Designing a nanobody against PurQ

The target is PurQ from Thermoproteota, a subunit of the purine biosynthesis enzyme phosphoribosylformylglycinamidine synthase.

Target sequence: MPRVAVLRFPGTNCDQETAYMLREVARAEARVVWHTEYRWRDWDATVIPGGFSYGDYGRAGLLASWSPAAGQLREAAENGVPLLGVCNGFQVLVEAGVLPGALLPNENGRFVARWLRVRVHKPRGPWLLHVEDSAVLDMPVAHAEGRYYHPEPGRLLQSRPWLEYLENPNGSIANVAGLASEDGSVLGLMPHPERAASPLQAPRGCRPGGRPLFTSIGEALRRGW

Starting nanobody sequence: EVQLQASGGGLVQAGGSLRLSCAASRSILLFPFMGWYRQAPGKQRELVASISFAGFKYYPDSVKGRFAISRDNAENTVYLQMNSLKPEDTAVYYCNTLALSGQEFWGQGTQVTVSS

Here is the predicted structure of the unmutated complex.
């Protein structure tokens, strides 16, 4: 059975939902791991769930960059181990130097909480195995941060999988909702796939757009990713 | 409230090198990005190098392999090493930062002139 670490930092609050969907949908042995105890070699994949909103106690990603987990995550990524960063976890991946760019406060500083649609470009790798190119996924966002910035987004996005907001909620450059490493082994995104992995979570007229990420990682790990 | 001071410009022969410096009035560890832009007369300002907080560096194709950005966290300074300079590199060079708020700060420009 694949073993998946679910990292916990101070203020993480989505770790139990994430672990549950990894167990139920991905059929993985998921365990919550405190960030100072995390050792990447013990796990087949790692998920960094969301927590603090940006701006409450400073940036969660900046705080996490001083943790020993940042070094572990960099080594895991360098060795092709699947990593997923959701919301503040995406911030952690950026601030740890695993993914490029920055995540800034939403335009106008407003909290955004709703289901929205993202289009997946150039899907590949263990998180997007079951996602076809140009697929549109419904997932919820619930954050005051998450405005992606990169000084040259066009060139950056040509070489990697990425997720595009169809209705940009926050001013992210190039409508970026999520970004992967070039081989797709690392994926960071602002929408919450763990809140969209079951039909019972989805509002009327929406499908659970997070579910394919969990089915994808489960299959990829069983095949030996 | 962030002040950036760019220096190191000047006149150089084609094929030569220059090193630009950008000293910040605050710790550069507070900035998700720092970068160098240039503007030639009659042209739009263009990015020539950037470095993220985490150390990711970016260069457009026009300067890739010839320019190198670096930083010194202890001195709160970002550098641009420009090698194999061409007359087309003649411009005013500006450093900038992106603050955590998303606000950009710009230094005063430094003139680089490359003669043929």
């Amino acid at each position: 059975m694949p073993r998946v670490a679910v990292l916990r930092f101070p203020g993480t609050n989505c770790d139990q939902e994430t672990a549950y969907m990894l167990r139920e949908v991905a059929r993985a042995e998921a365990r919550v791991v405190w960030h100072t105890e995390y050792r990447w070699r013990d796990w087949d994949a790692t998920v960094i769930p969301g927590g603090f909103s940006y701006g409450d106690y400073g940036r969660a990603g900046l705080l996490a960059s001083w943790s020993p987990a940042a070094g572990q995550l960099r080594e895991a990524a360098e060795n092709g181990v699947p990593l997923l960063g959701v919301c503040n976890g995406f911030q952690v991946l950026v601030e740890a130097g695993v993914l490029p760019g920055a995540l800034l406060p939403n335009e106008n500083g407003r909290f955004v909480a709703r289901w929205l649609r993202v289009r997946v470009h150039k899907p590949r790798g263990p998180w997007l195995l079951h996602v076809e190119d140009s697929a549109v996924l419904d997932m919820p966002v619930a954050h005051a941060e998450g405005r992606y910035y990169h000084p040259e987004p066009g060139r950056l996005l040509q070489s990697r999988p990425w997720l595009e907001y169809l209705e940009n909620p926050n001013g992210s450059i190039a409508n970026v909702a999520g970004l992967a490493s070039e081989d797709g082994s690392v994926l960071g995104l602002m929408p919450h796939p763990e809140r969209a992995a079951s039909p019972l979570q989805a509002p009327r007229g929406c499908r659970p757009g997070g579910r394919p990420l969990f089915t994808s990682i489960g299959e990829a790990l069983r095949r030996g990713w | 409230e962030v002040q950036l001071q760019a220096s190191g410009g000047g006149l150089v022969q084609a094929g030569g090198s220059l090193r630009l410096s950008c000293a910040a009035s605050r710790s550069i560890l507070l900035f998700p990005f720092m970068g160098w832009y240039r503007q030639a007369p009659g042209k739009q300002r263009e990015l020539v190098a950037s470095i993220s907080f985490a150390g990711f560096k970016y260069y457009p194709d026009s300067v890739k392999g010839r320019f190198a950005i670096s930083r010194d966290n202890a001195e709160n300074t970002v550098y641009l090493q420009m090698n194999s300079l061409k007359p087309e590199d003649t411009a005013v060079y500006y450093c900038n930062t992106l603050a955590l708020s998303g606000q950009e700060f710009w230094g005063q420009g430094t003139q680089v002139t490359v003669s043929s």

The site on PurQ runs from a helix bearing Glu95, through a loop from Gly97 to Gly101, to a strand bearing Leu104. It also takes in the strand residues Arg147 and Tyr149, the loop from His150 to Glu152, and the helix that follows. Numbering is sequential along each chain and follows no antibody scheme.

Every structure and outcome here is a prediction, and none rests on a binding measurement. Each variant is made from the working design, the best so far, and compared with it.

1. In CDR2, the binder's Phe53 rests against the target's Leu62 and Glu95, so what happens with F53R? The variant outperforms the starting nanobody in silico and becomes the working design. Arg53 forms a salt bridge with Glu95 and gives up the packing on Leu62. A positive side chain is probably a better partner for this carboxylate than an aromatic ring.

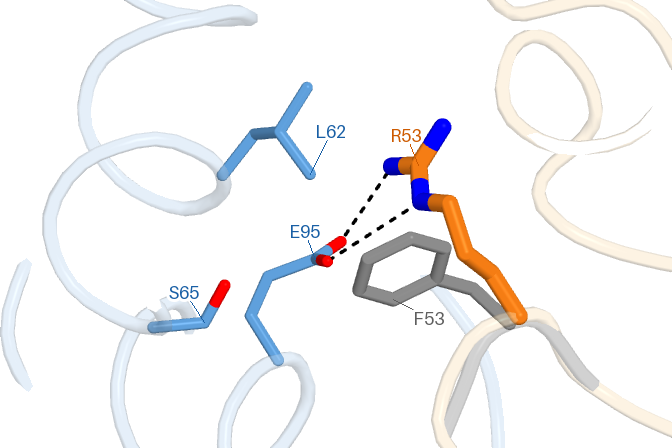
F53R is shown with the old side chain in gray, the new one in orange, and the target's Leu62, Ser65 and Glu95 in blue. Each close-up shows one of several predicted models, with close polar atoms joined by dashes; the discussion ignores those that don't recur across predictions.

2. What if R53I exchanges that arginine, paired with the target's Glu95, for a branched hydrocarbon? This variant underperforms by a wide margin in silico, and Arg53 stays. No reliable pose emerges, so there are no new contacts to inspect. Isoleucine cannot form the salt bridge, which plausibly accounts for part of the loss.

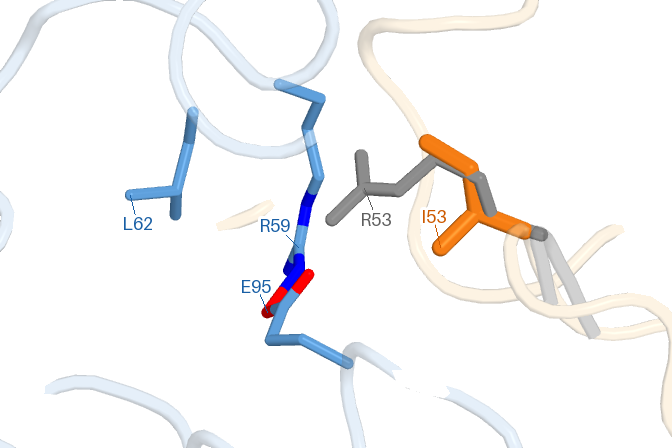
R53I is shown beside the target's Arg59, Leu62 and Glu95.

3. The binder's Glu104, in CDR3, only grazes the target's Tyr149; what does E104I do? In silico it outperforms the working design, and the substitution is carried forward. Ile104 makes no steady contact with the target at this stage, so contacts do not explain the gain. Shedding a negative charge near a site with acidic residues is one possible benefit.

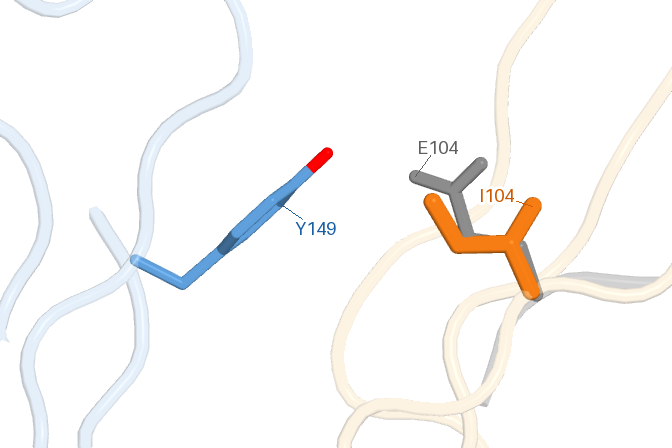
E104I appears with the target's Tyr149.

4. How does the design respond when A54G removes the methyl group with which the binder's Ala54 leans on the target's Glu95? The variant outperforms by a large margin in silico, and Gly54 joins the working design. Glycine only brushes the target from Val94 to Gly97, while the binder's Pro32 gains packing against the target's Leu104. Having no side chain may let CDR2 settle more comfortably at the helix end, or adopt a backbone shape that other residues resist.

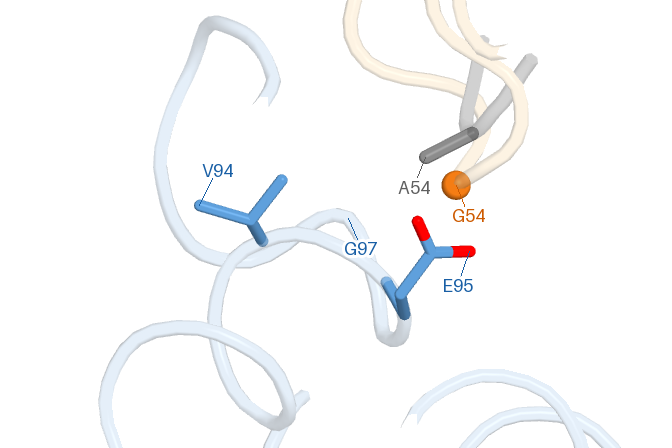
A54G is seen next to the target's Val94, Glu95 and Gly97.

5. The binder's Gly102, in CDR3, lightly touches the target's Leu104 and Arg147, so what should we expect from G102K? It underperforms in silico, and glycine is retained. Lys102 packs against the target's Tyr149 but brings its positive charge close to Arg147. The binder's Ser101 loses its backbone hydrogen bond to that arginine, although the binder's Phe33 picks up the target's His150. Repulsion and the lost bond likely outweigh the added packing.

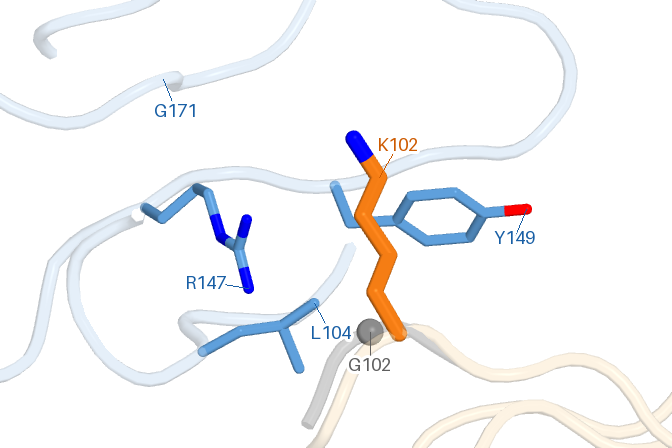
G102K is drawn with the target's Leu104, Arg147, Tyr149 and Gly171.

6. The binder's Phe33 lies on the target's Gly101, Ala102, Tyr149 and Pro151, its Ser52 skims Gly101, and its Leu98 sits against the target's Leu104 and Tyr149. What comes of making F33M, S52L and L98Y together? The combination underperforms heavily in silico and is dropped. It yields no trustworthy pose. Added bulk at positions 52 and 98 could disturb the fit, but no single substitution can be blamed.

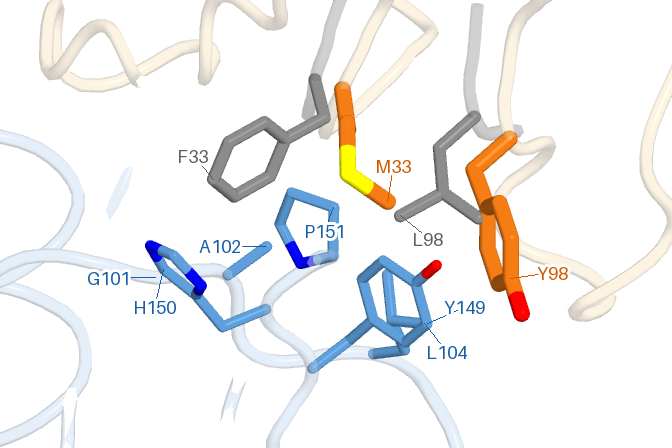
F33M and L98Y are shown among the target's Gly101, Ala102, Leu104, Tyr149, His150 and Pro151.

7. What does G54Y do where the binder's glycine lightly meets the target from Val94 to Gly97? In silico the variant greatly underperforms the working design, which keeps Gly54. The nanobody can no longer be placed with confidence. A large ring may simply be hard to accommodate against the end of the helix.

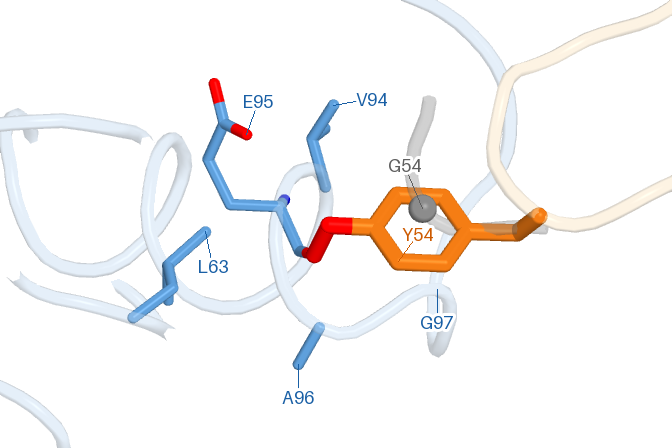
G54Y appears alongside the target's Leu63, Val94, Glu95, Ala96 and Gly97.

8. The binder's Ser52 makes only glancing contact with the target's Gly101; what follows when S52A takes away its hydroxyl? The two designs perform about equally in silico, so serine remains. Ala52 touches Gly101 just as lightly, which suggests that the hydroxyl contributes little here.

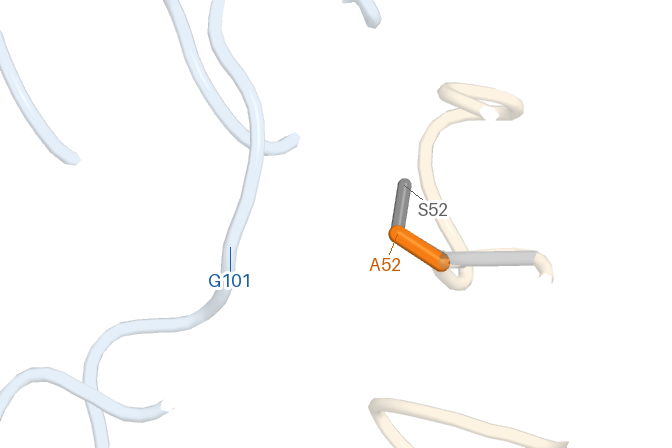
S52A is shown near the target's Gly101.

9. And what if S52R replaces the same serine, beside the target's Gly101, with a long, charged side chain? The result underperforms severely in silico and is set aside. With no dependable pose, the cause is uncertain. Since alanine is tolerated, arginine's bulk or charge is a likelier culprit than the missing hydroxyl.

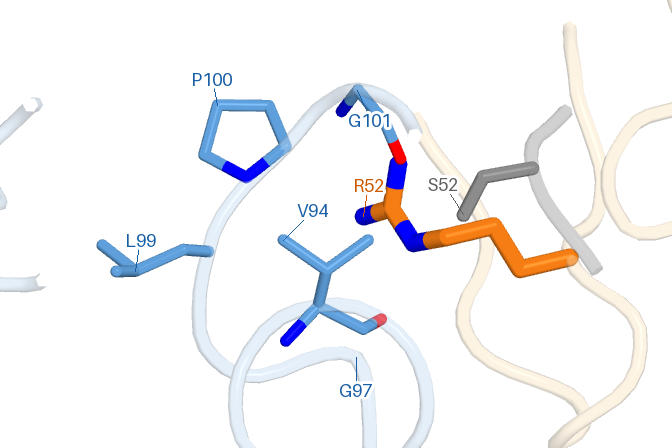
S52R is drawn with the target's Val94, Gly97, Leu99, Pro100 and Gly101.

10. In CDR3, the binder's Leu100 now rests on the target's Pro105, so how does trimming it with L100A turn out? The variant is roughly level with the working design in silico, and leucine is kept. Ala100 makes only faint contact with the target's Leu104, Pro105 and Arg147. The leucine's packing therefore seems to add little.

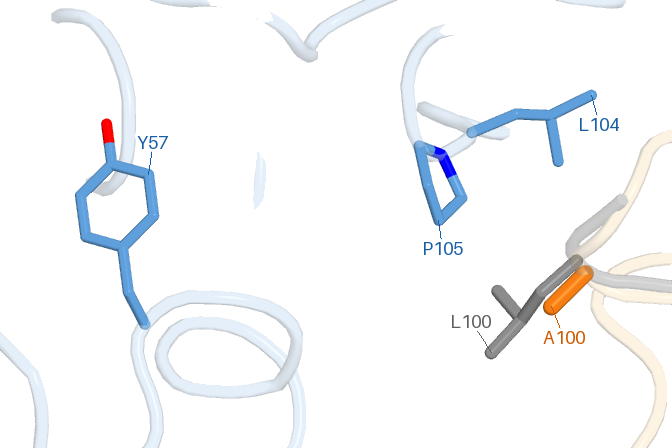
L100A is seen with the target's Tyr57, Leu104 and Pro105.

11. What happens when G54P puts a rigid ring in place of the binder's flexible glycine, which skims the target's Val94 to Gly97? Proline underperforms in silico, and Gly54 stays. Pro54 packs against the target's Glu95 and Gly97, and the binder's Phe56 also gains contact with Gly97. These contacts apparently fail to repay the cost of adding a side chain or constraining the backbone.

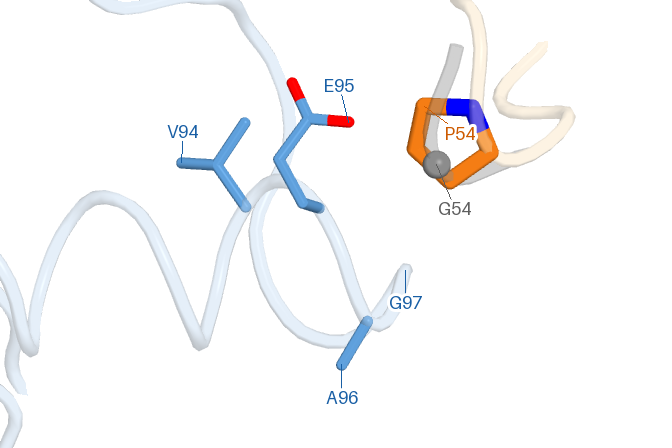
G54P is shown against the target's Val94, Glu95, Ala96 and Gly97.

12. The binder's Phe33, in CDR1, spans the target's Gly101, Ala102, Tyr149 and Pro151; how does F33L fare? It outperforms in silico and enters the working design. Leu33 keeps only Tyr149 and Pro151, and the binder's Pro32 loses its packing on the target's Leu104. Meanwhile the binder's Phe56 gains the target's Gly97, and its Tyr58 gains a hydrogen bond to Glu152 and packing against Leu156. A smaller hydrophobic side chain may let CDR2 seat itself better.

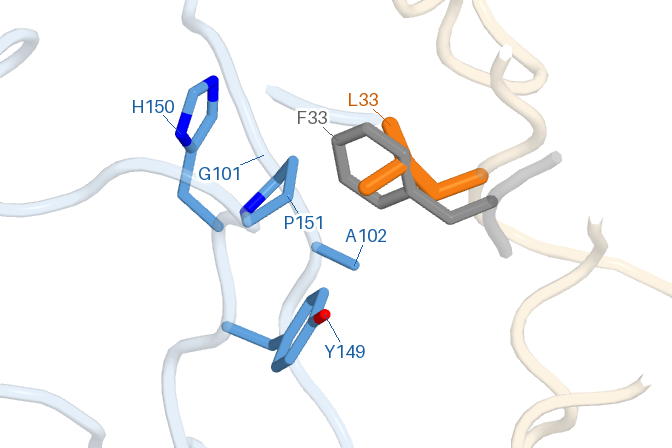
F33L appears among the target's Gly101, Ala102, Tyr149, His150 and Pro151.

13. With Leu33 in place, what does G54F make of the binder's light contact with the target's Val94 to Gly97? By a large margin, the variant underperforms in silico, leaving the working design unchanged. Phe54 lies against the target's Leu62, Ser65 and Glu95. The ring finds a surface to rest on, but perhaps at the expense of the loop arrangement that glycine permits.

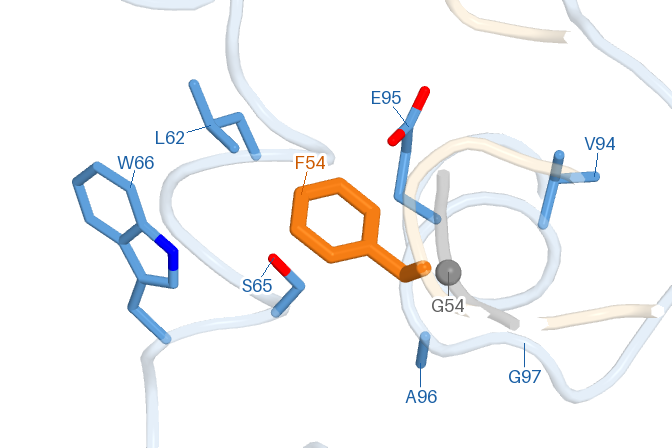
G54F is drawn with the target's Leu62, Ser65, Trp66 and Val94 through Gly97.

14. How about G54L, which gives the same binder glycine, at the target's helix end, a flexible aliphatic side chain? It too underperforms sharply in silico and is not adopted. Leu54 packs against the target's Ser65, Glu95 and Ala96. Alanine, tyrosine, proline, phenylalanine and leucine all trail glycine, which points to a need for backbone freedom or for no side chain at all.

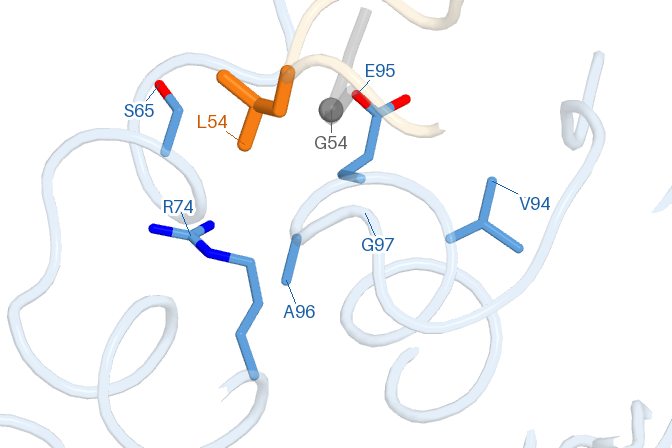
G54L is shown with the target's Ser65, Arg74 and Val94 through Gly97.

15. The binder's Ser52 grazes the target's Val94 and Gly101, its Phe56 covers Gly97 to Pro100, and its Tyr58 packs against His150, Glu152 and Leu156 while hydrogen bonding to Glu152. What do S52N, F56Y and Y58E do together? The variant outperforms the working design in silico, and all three are kept. Asn52 hydrogen bonds to the backbone of the target's Leu99 and Gly101, Tyr56 covers the same loop as before, and Glu58 packs against and hydrogen bonds to His150. The binder's Pro32 regains the target's Leu104, while its Leu47 loses Pro151. The new hydrogen bonds may explain the gain, but the credit cannot be divided among the substitutions.

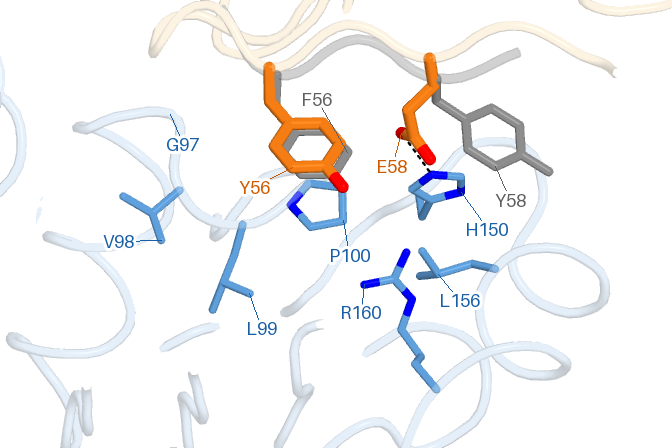
F56Y and Y58E are seen with the target's Gly97 through Pro100, His150, Leu156 and Arg160.

This last variant is the best overall. It carries F33L, S52N, F53R, A54G, F56Y, Y58E and E104I, far outperforms the starting nanobody in silico, and has a confidently predicted interface.

Final sequence: EVQLQASGGGLVQAGGSLRLSCAASRSILLFPLMGWYRQAPGKQRELVASINRGGYKEYPDSVKGRFAISRDNAENTVYLQMNSLKPEDTAVYYCNTLALSGQIFWGQGTQVTVSS

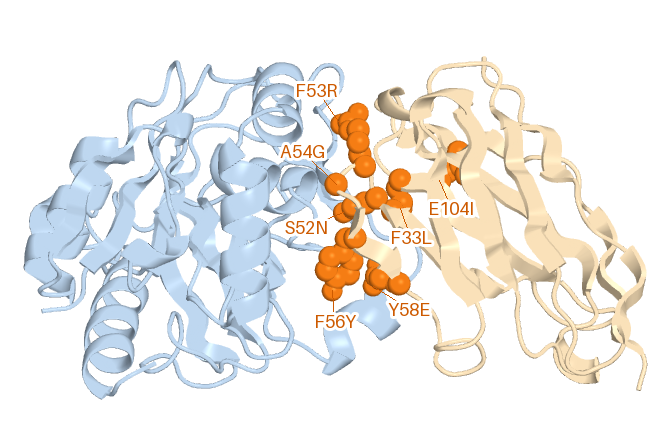
The whole final complex shows the target in pale blue and the binder in pale orange, with side chains that differ from the start as orange spheres.

What, then, does PurQ want from a binder? In CDR2, the predictions favor arginine at position 53 to pair with the target's Glu95, followed by glycine at 54. They also favor, as a set, Asn52 bonding to the target's loop backbone, an aromatic Tyr56 lying across that loop, and Glu58 meeting the target's His150.

Around the target's Leu104, Tyr149 and Pro151, the modelled interface is hydrophobic. Leucine is preferred to phenylalanine at binder position 33, and the binder's Pro32, Leu98 and, in the final model, Ile104 complete the packing. The binder's framework Leu47 rests on the target's Glu152, and its Ser101 keeps a backbone hydrogen bond to Arg147, while position 100 accepts leucine or alanine.

The predictions disfavor isoleucine at binder position 53, arginine at 52, lysine at 102 beside the target's Arg147, and every side chain tried at 54. At this site they reward matched charges and a comfortable fit more consistently than extra packing.